# Design review: a nanobody against a Rhodobacterales BrnT family toxin

The starting design was a 118-residue nanobody that lay across the N-terminal strand and a neighboring helical stretch of its target, a BrnT family toxin from Rhodobacterales.

Target sequence: MRFSWDEAKREAVLAKHGIDFVDILPMFAGRLLVIPSHRDEPRWLAIGMVDGLEYAVVFTRRGDELRLISARRAKRNERRHYHAHEP

Starting nanobody: EVQLVESGGGLVQAGGSLRLSCAASGSYRLFPLMRWYRQAPGKQRELVASIFGSNIIFYVDSVKGRFTISRDNAENTLYLQMNSLKPEDTAVYYCWDKASPREPPDYWGQGTQVTVSS

Predicted structure:
């Protein structure tokens, strides 16, 4: 699975949230909770874990790549929802 | 105490290929998250490619379609296959291993020089 992003957006997210897109890619190797993120655009919200911490990532698809749009720490209700659906 | 050692660098003509390798000293097992960085003279070190496990992969736009990152867990080795090399790929290439999930230190290799002549 390959990833891409806008470099200016990566820098903005890093400055705002302290999260680098390249550092959270491992969450896609584990269990994800994926829900629609936008009413009018094909955007998705993925909830997953990296190093024991939950993250929320907005992405879209570009062919065989996942294009990351934004990232932040998961909110309390998102963390609960994520853990309630463990297999 | 852990040393990462890059090899496979050298001088190559534009359009040529090189394969870089990165291995760890002793019994250290390479971490699932690894990367290649490069640093050209007078520039800051930049990310080239990242891999987690064997299949979660990112490339910077300037190398997409030309470079392939991979790893071999049985050989405990990280690779970078570099094809269609250009003069702008000239740099010292470093491998990087995340030693701890959340905190430094990370492990860096000593670097291997790649020089692409026109």

Numbering is sequential along each chain, not an antibody scheme. All structures and effects on binding were computed, not measured.

CDR2 made most of the contacts. Its N55 and I57 paired backbones with the target's first strand, while F52, I56 and F58 covered hydrophobic surface. Binder R35 and K64 formed salt bridges with target D23 and E65, framework L47 rested on target V22, and CDR3 reached target D51. Each design below was built on and compared with the parent, the best design up to that point.

## 1. L33V/R35I/F58I

Binder L33 had no steady contact, R35 touched target V22 and D23, and F58 lay against target W5. With these changes, the modelled complex seemed far more loosely bound, and they were dropped. No reliable pose emerged. Losing a salt bridge and an aromatic contact together may explain it.

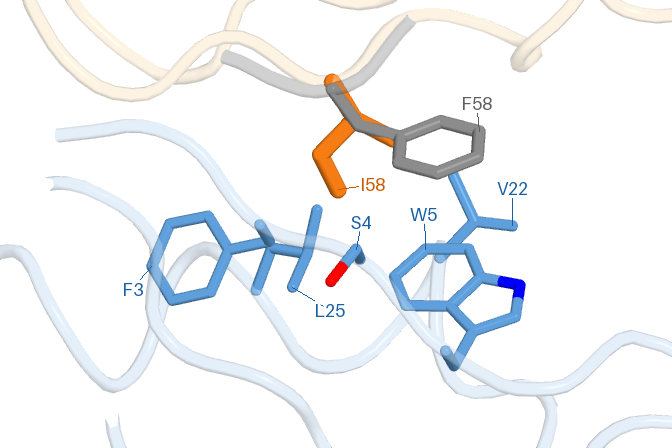
F58I near target W5, V22 and L25, overlaid on the parent's pose, with old side chain gray, new orange and target residues blue. Each close-up shows one of several predicted models, with close polar atoms joined by dashes; the description keeps to bonds found in a majority of the models.

## 2. I56M/F58L

Binder I56 sat among target F3, L25, F28 and A29, and F58 met target W5. The variant was predicted to bind much less strongly and was set aside. Its placement was uncertain. Both replacements were hydrophobic, suggesting that shape mattered as well as greasiness.

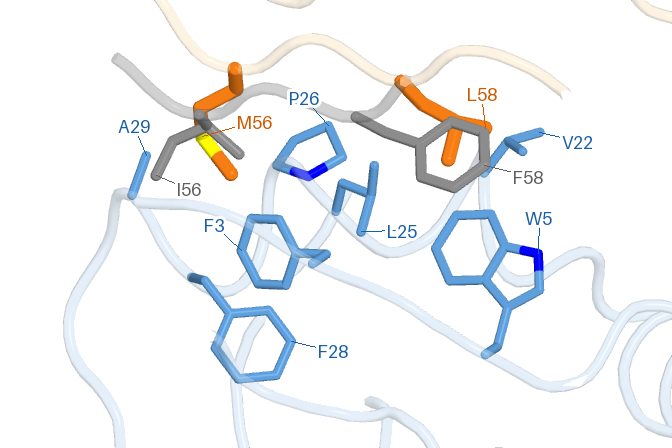
I56M/F58L with target F3, W5, L25 and F28.

## 3. N55D/I56A

Binder N55 hydrogen-bonded to target M1 through the backbone, beside I56 in its hydrophobic patch. The predicted effect was much weaker binding, so the parent stayed. No convincing pose was found. Aspartate could in principle keep the backbone bond, making alanine's lost bulk the likelier cause.

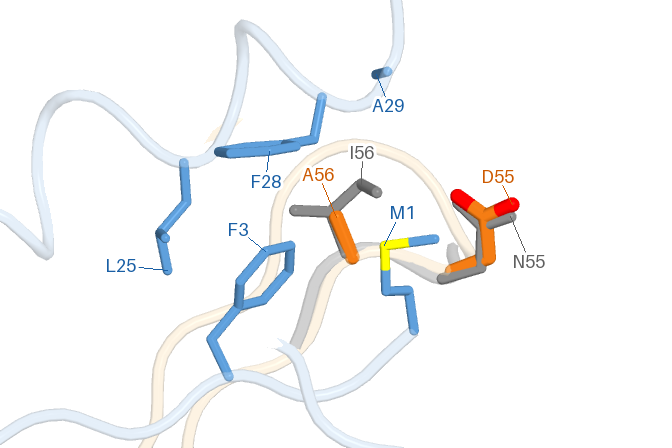
N55D/I56A on the parent's pose, with target M1, F3 and F28.

## 4. R35Y/I56G/F58I

Binder R35 paired with target D23, I56 covered the patch around target F3, and F58 touched target W5. Against the toxin, the combination was computed to be strongly unfavorable and was discarded. It found no settled position, plausibly because it gave up a charge pair and much hydrophobic packing at once.

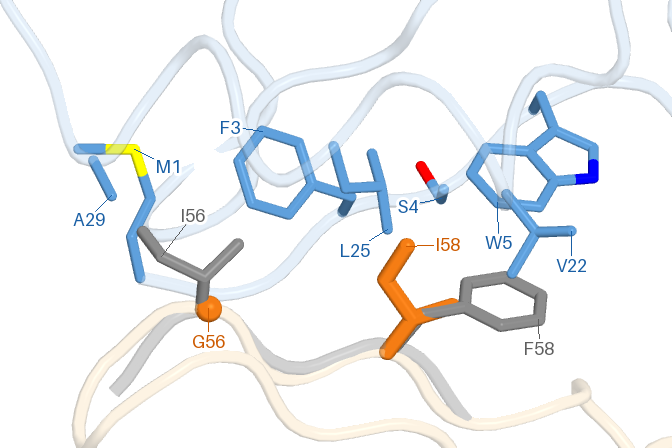
I56G/F58I on the parent's pose, with target F3, W5 and L25.

## 5. F52Y/R102P

Binder F52 rested on target P26 and A29, and R102 on target D51. Checked in silico, the pair looked like an upgrade and became the parent. Y52 kept the same partners, as suits a ring lying on small nonpolar residues, while P102 made no steady contact. The contacts did not explain the gain.

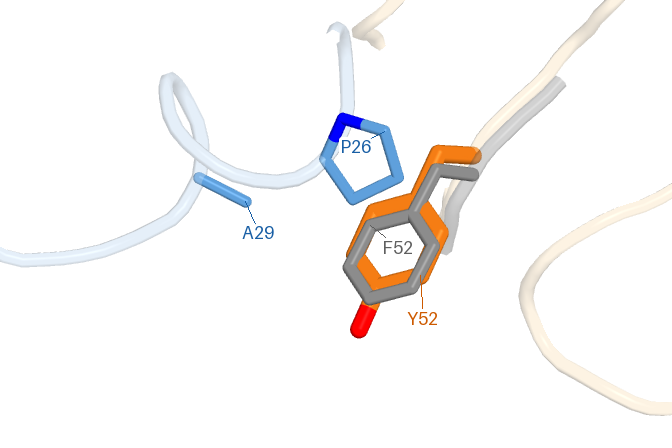
F52Y with target P26 and A29.

## 6. Y52L/I57K/F58L

Binder Y52 covered target P26 and A29, I57 paired backbones with target M1 and F3, and F58 met target W5. With these changes, the predicted complex seemed far looser, and the parent was kept. The pose was unresolved. Two leucines may have been poor substitutes for broad, flat rings.

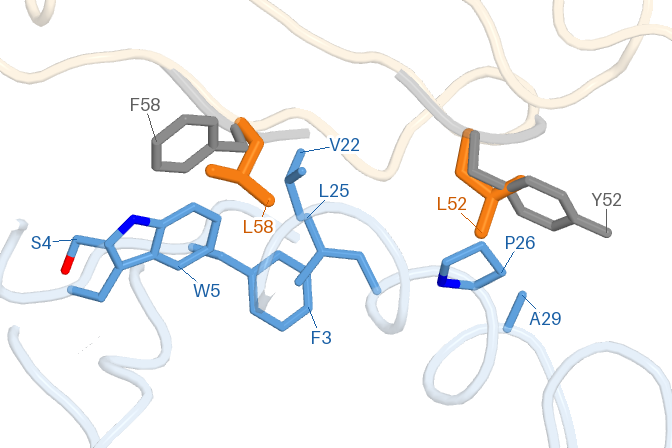
Y52L/F58L on the parent's pose, with target W5, P26 and A29.

## 7. I56R/F58Y

Binder I56 nestled beside target F3 and F28, and F58 against target W5. This variant was expected to bind much less strongly and went no further. It had no dependable pose. Arginine probably put a charge where the target offered mainly hydrocarbon, though its effect was not isolated.

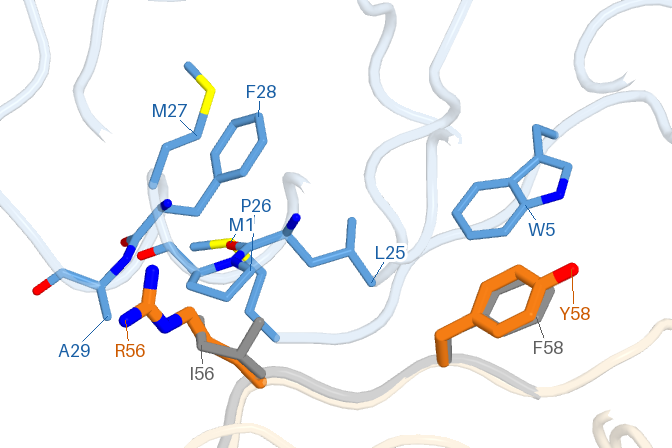
I56R/F58Y on the parent's pose, with target W5, L25 and F28.

## 8. I56M/I57Y

Binder I56 supplied hydrophobic packing and I57 the backbone bonds to target M1 and F3. The likely effect, as modelled, was far weaker binding, and neither change was kept. No clear pose formed. Both isoleucines were β-branched, a shape that favors extended backbone, so replacing them may have loosened the strand pairing.

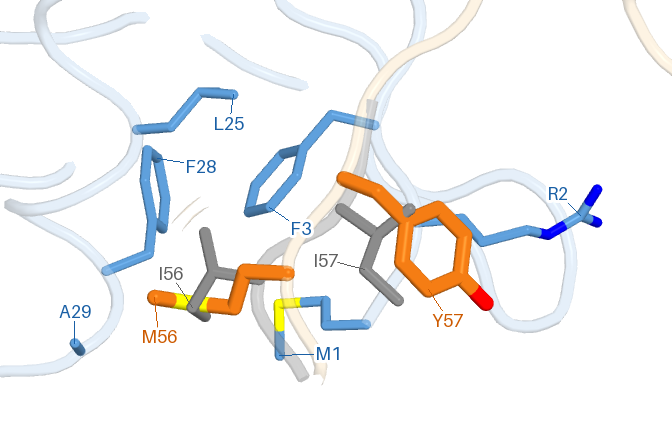
I56M/I57Y with target M1, R2, F3 and F28.

## 9. Y52W/I56G/I57F

Binder Y52 touched target P26 and A29, I56 the adjoining hydrophobic patch, and I57 the target's first strand. The set was predicted to be highly unfavorable and was dropped. The nanobody could not be placed with confidence. Glycine presumably left the patch uncovered, which larger rings nearby did not offset.

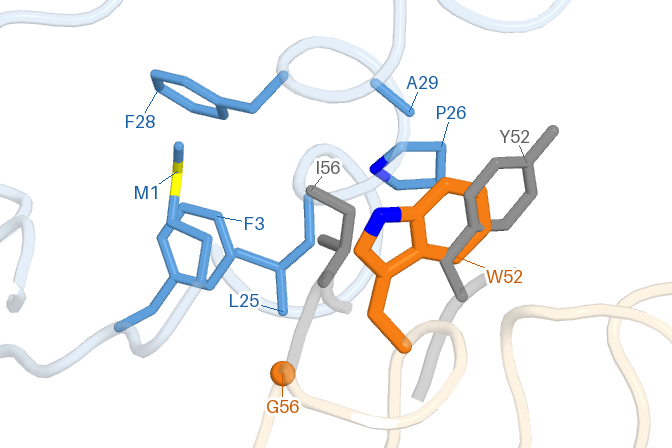
Y52W/I56G with target F3, P26, F28 and A29.

## 10. P101W/P102R

Neither binder proline touched the target steadily in this parent. In silico, the changes looked like a binding improvement and were carried forward. W101 packed against target P26, V50 and D51. The restored R102 touched target L53 and D51, forming a salt bridge with the latter. CDR3 seemed to gain a foothold on this mixed nonpolar and acidic surface, though neither change was tested alone.

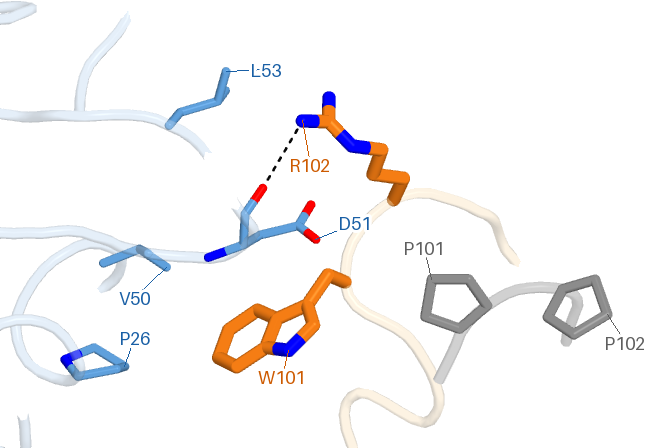
P101W/P102R with target P26, V50, D51 and L53, the parent overlaid on the new pose.

## 11. Y52F/F58L

Binder Y52 lay on target P26 and A29, and F58 on target W5. With this pair, the computed complex seemed much more loosely bound, so the parent stood. No trustworthy pose appeared. The starting design had docked with F52, so suspicion fell mainly on losing the ring at 58.

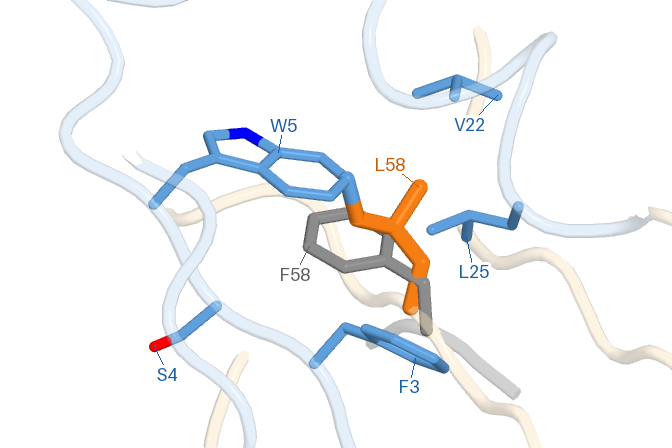
F58L with target F3, W5, V22 and L25.

## 12. Y52A/I57T

Binder Y52 covered target P26 and A29, while I57 paired with the target's first strand. The variant was predicted to bind far less strongly and was not kept. Its docking was uncertain. Threonine preserved β-branching, so the lost ring may have mattered more.

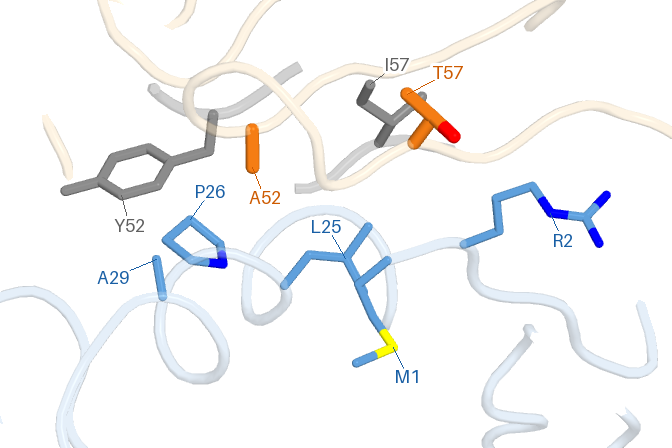
Y52A/I57T with target M1, R2, P26 and A29.

## 13. I57S/F58Y

Binder I57 bonded to the backbone of target M1 and F3, and F58 packed against target W5. The expected effect was much weaker binding, leaving the parent in place. No firm pose resulted. Serine favors strands less than isoleucine does and may have undermined the pairing.

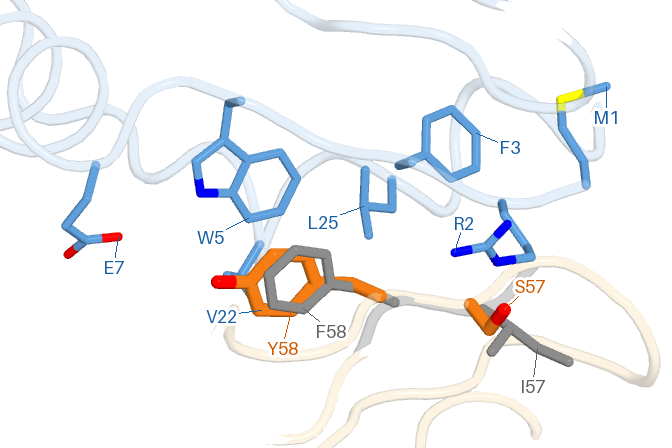
I57S/F58Y with target M1, R2, F3 and W5.

## 14. F58Y/A99K/W101I

Binder F58 touched target W5, A99 had no steady partner, and W101 lay on target P26, V50 and D51. The combination was computed to be favorable and became the parent.

Y58 stayed on target W5, and K99 only grazed target D51. I101 packed against target D23 and V50 and hydrogen-bonded to D51 through its backbone, while binder S100 gained a hydrogen bond to D51 too. The smaller residue at 101 may have let the loop settle closer, but no single change could be credited. Y58 being tolerated here pointed to I56R and I57S as the problems in designs 7 and 13.

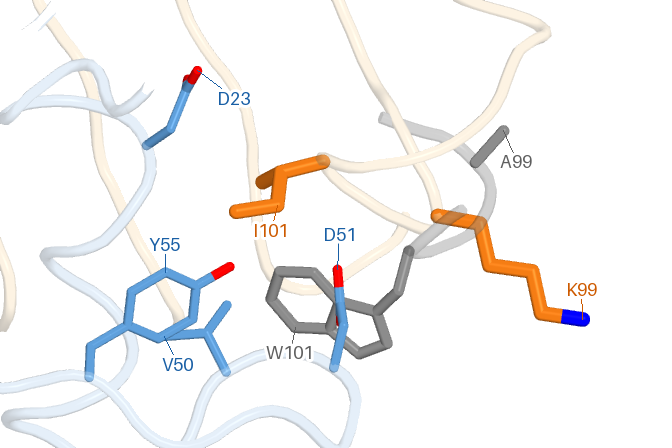
A99K/W101I with target D23, V50 and D51, the parent overlaid on the new pose.

## 15. Y52L/N55R/I56R

Binder Y52 touched target P26 and A29, N55 bonded to target M1, and I56 contacted target M1, F3, L25, F28 and A29. Checked in silico, this looked like a major downgrade and was discarded. No credible pose remained, probably because a ring was lost and a charge again faced the hydrophobic patch.

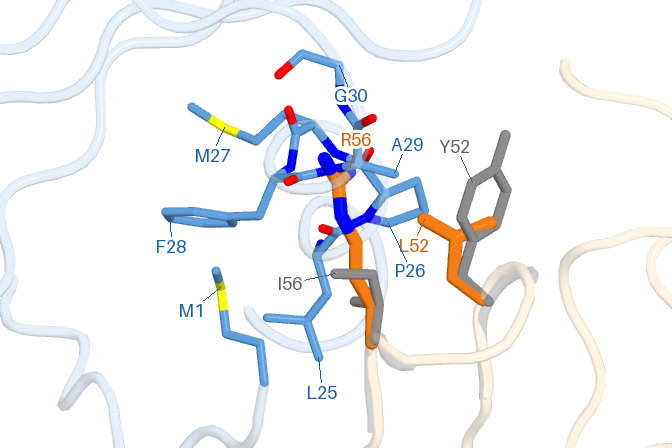
Y52L/I56R on the parent's pose, with target L25, P26, F28 and A29.

## 16. I57F/Y58N

Binder I57 paired with target M1 and F3, and Y58 rested on target W5. With these changes, the modelled complex seemed far more loosely bound, and the parent was retained.

F57 kept the backbone bonds, and N58 touched target W5 and hydrogen-bonded to the backbone of target F3. Binder L33 gained contact with target V22 and P26, and L47 with target R10, but I56 lost target F28. The added contacts apparently could not replace the aromatic ring and snug hydrophobic fit.

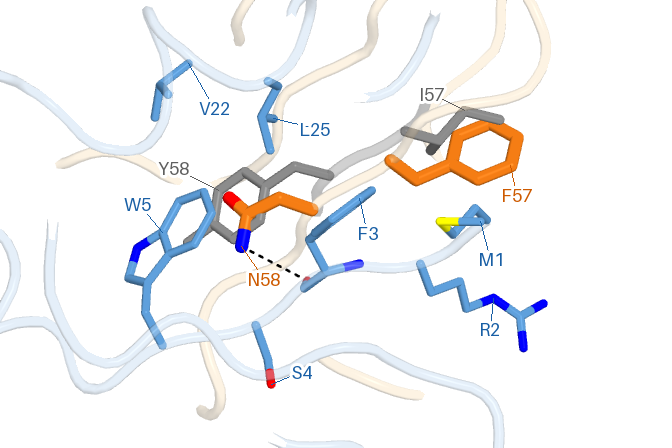
I57F/Y58N with target M1, F3 and W5.

## 17. S50I/K99H/S100H

Binder S50 brushed target V22, K99 grazed target D51, and S100 hydrogen-bonded to D51. The variant was predicted to bind much less strongly and was dropped. I50 packed against target V22 and L25, but neither histidine made steady contact. Binder L47 lost target V22, and I101 lost its bond to target D51. The new packing likely came at the cost of CDR3's polar anchoring.

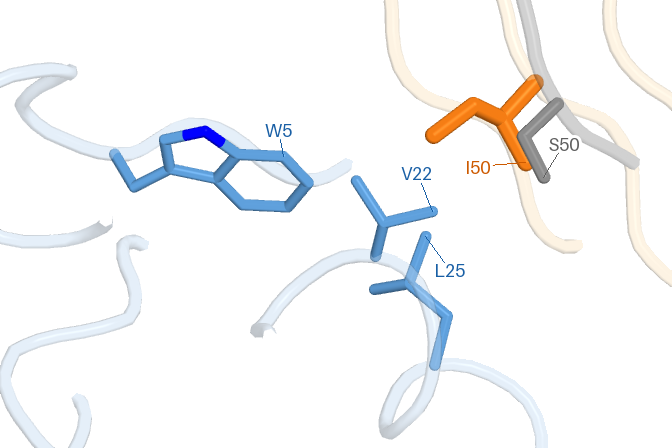
S50I with target W5, V22 and L25.

## What the predictions favor

Design 14 was the best overall, differing from the start by F52Y/F58Y/A99K/P101I. It was predicted to bind far better than the start, with a moderately confident interface.

Final nanobody: EVQLVESGGGLVQAGGSLRLSCAASGSYRLFPLMRWYRQAPGKQRELVASIYGSNIIYYVDSVKGRFTISRDNAENTLYLQMNSLKPEDTAVYYCWDKKSIREPPDYWGQGTQVTVSS

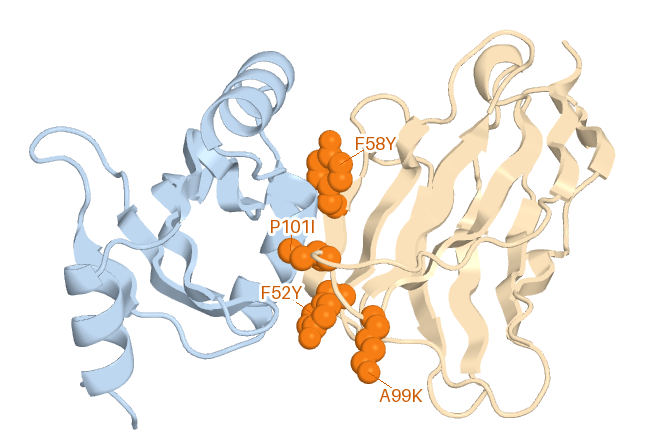
The final complex, target pale blue and binder pale orange, with side chains that differ from the start as orange spheres.

Every design combined changes, so preferences at single positions remain inferences. The predictions favor a conserved CDR2 core: isoleucine at binder 56 against target F3, L25, F28 and A29, and isoleucine at 57, pairing backbones with the target's first strand alongside N55. They favor phenylalanine or tyrosine at binder 52, over target P26 and A29, and at 58, against target W5. The best design also kept binder R35 and K64 opposite target D23 and E65, and L47 on target V22.

CDR3 offered the most room for change. There the predictions favor a small hydrogen-bond donor at binder 100 for target D51, a hydrophobic residue at 101 against target V50, and arginine at 102 near target L53. They argue against shrinking, charging or reshaping residue 56, replacing I57, removing the rings at 52 and 58, or trading the hydrogen bonds to target D51 for extra bulk.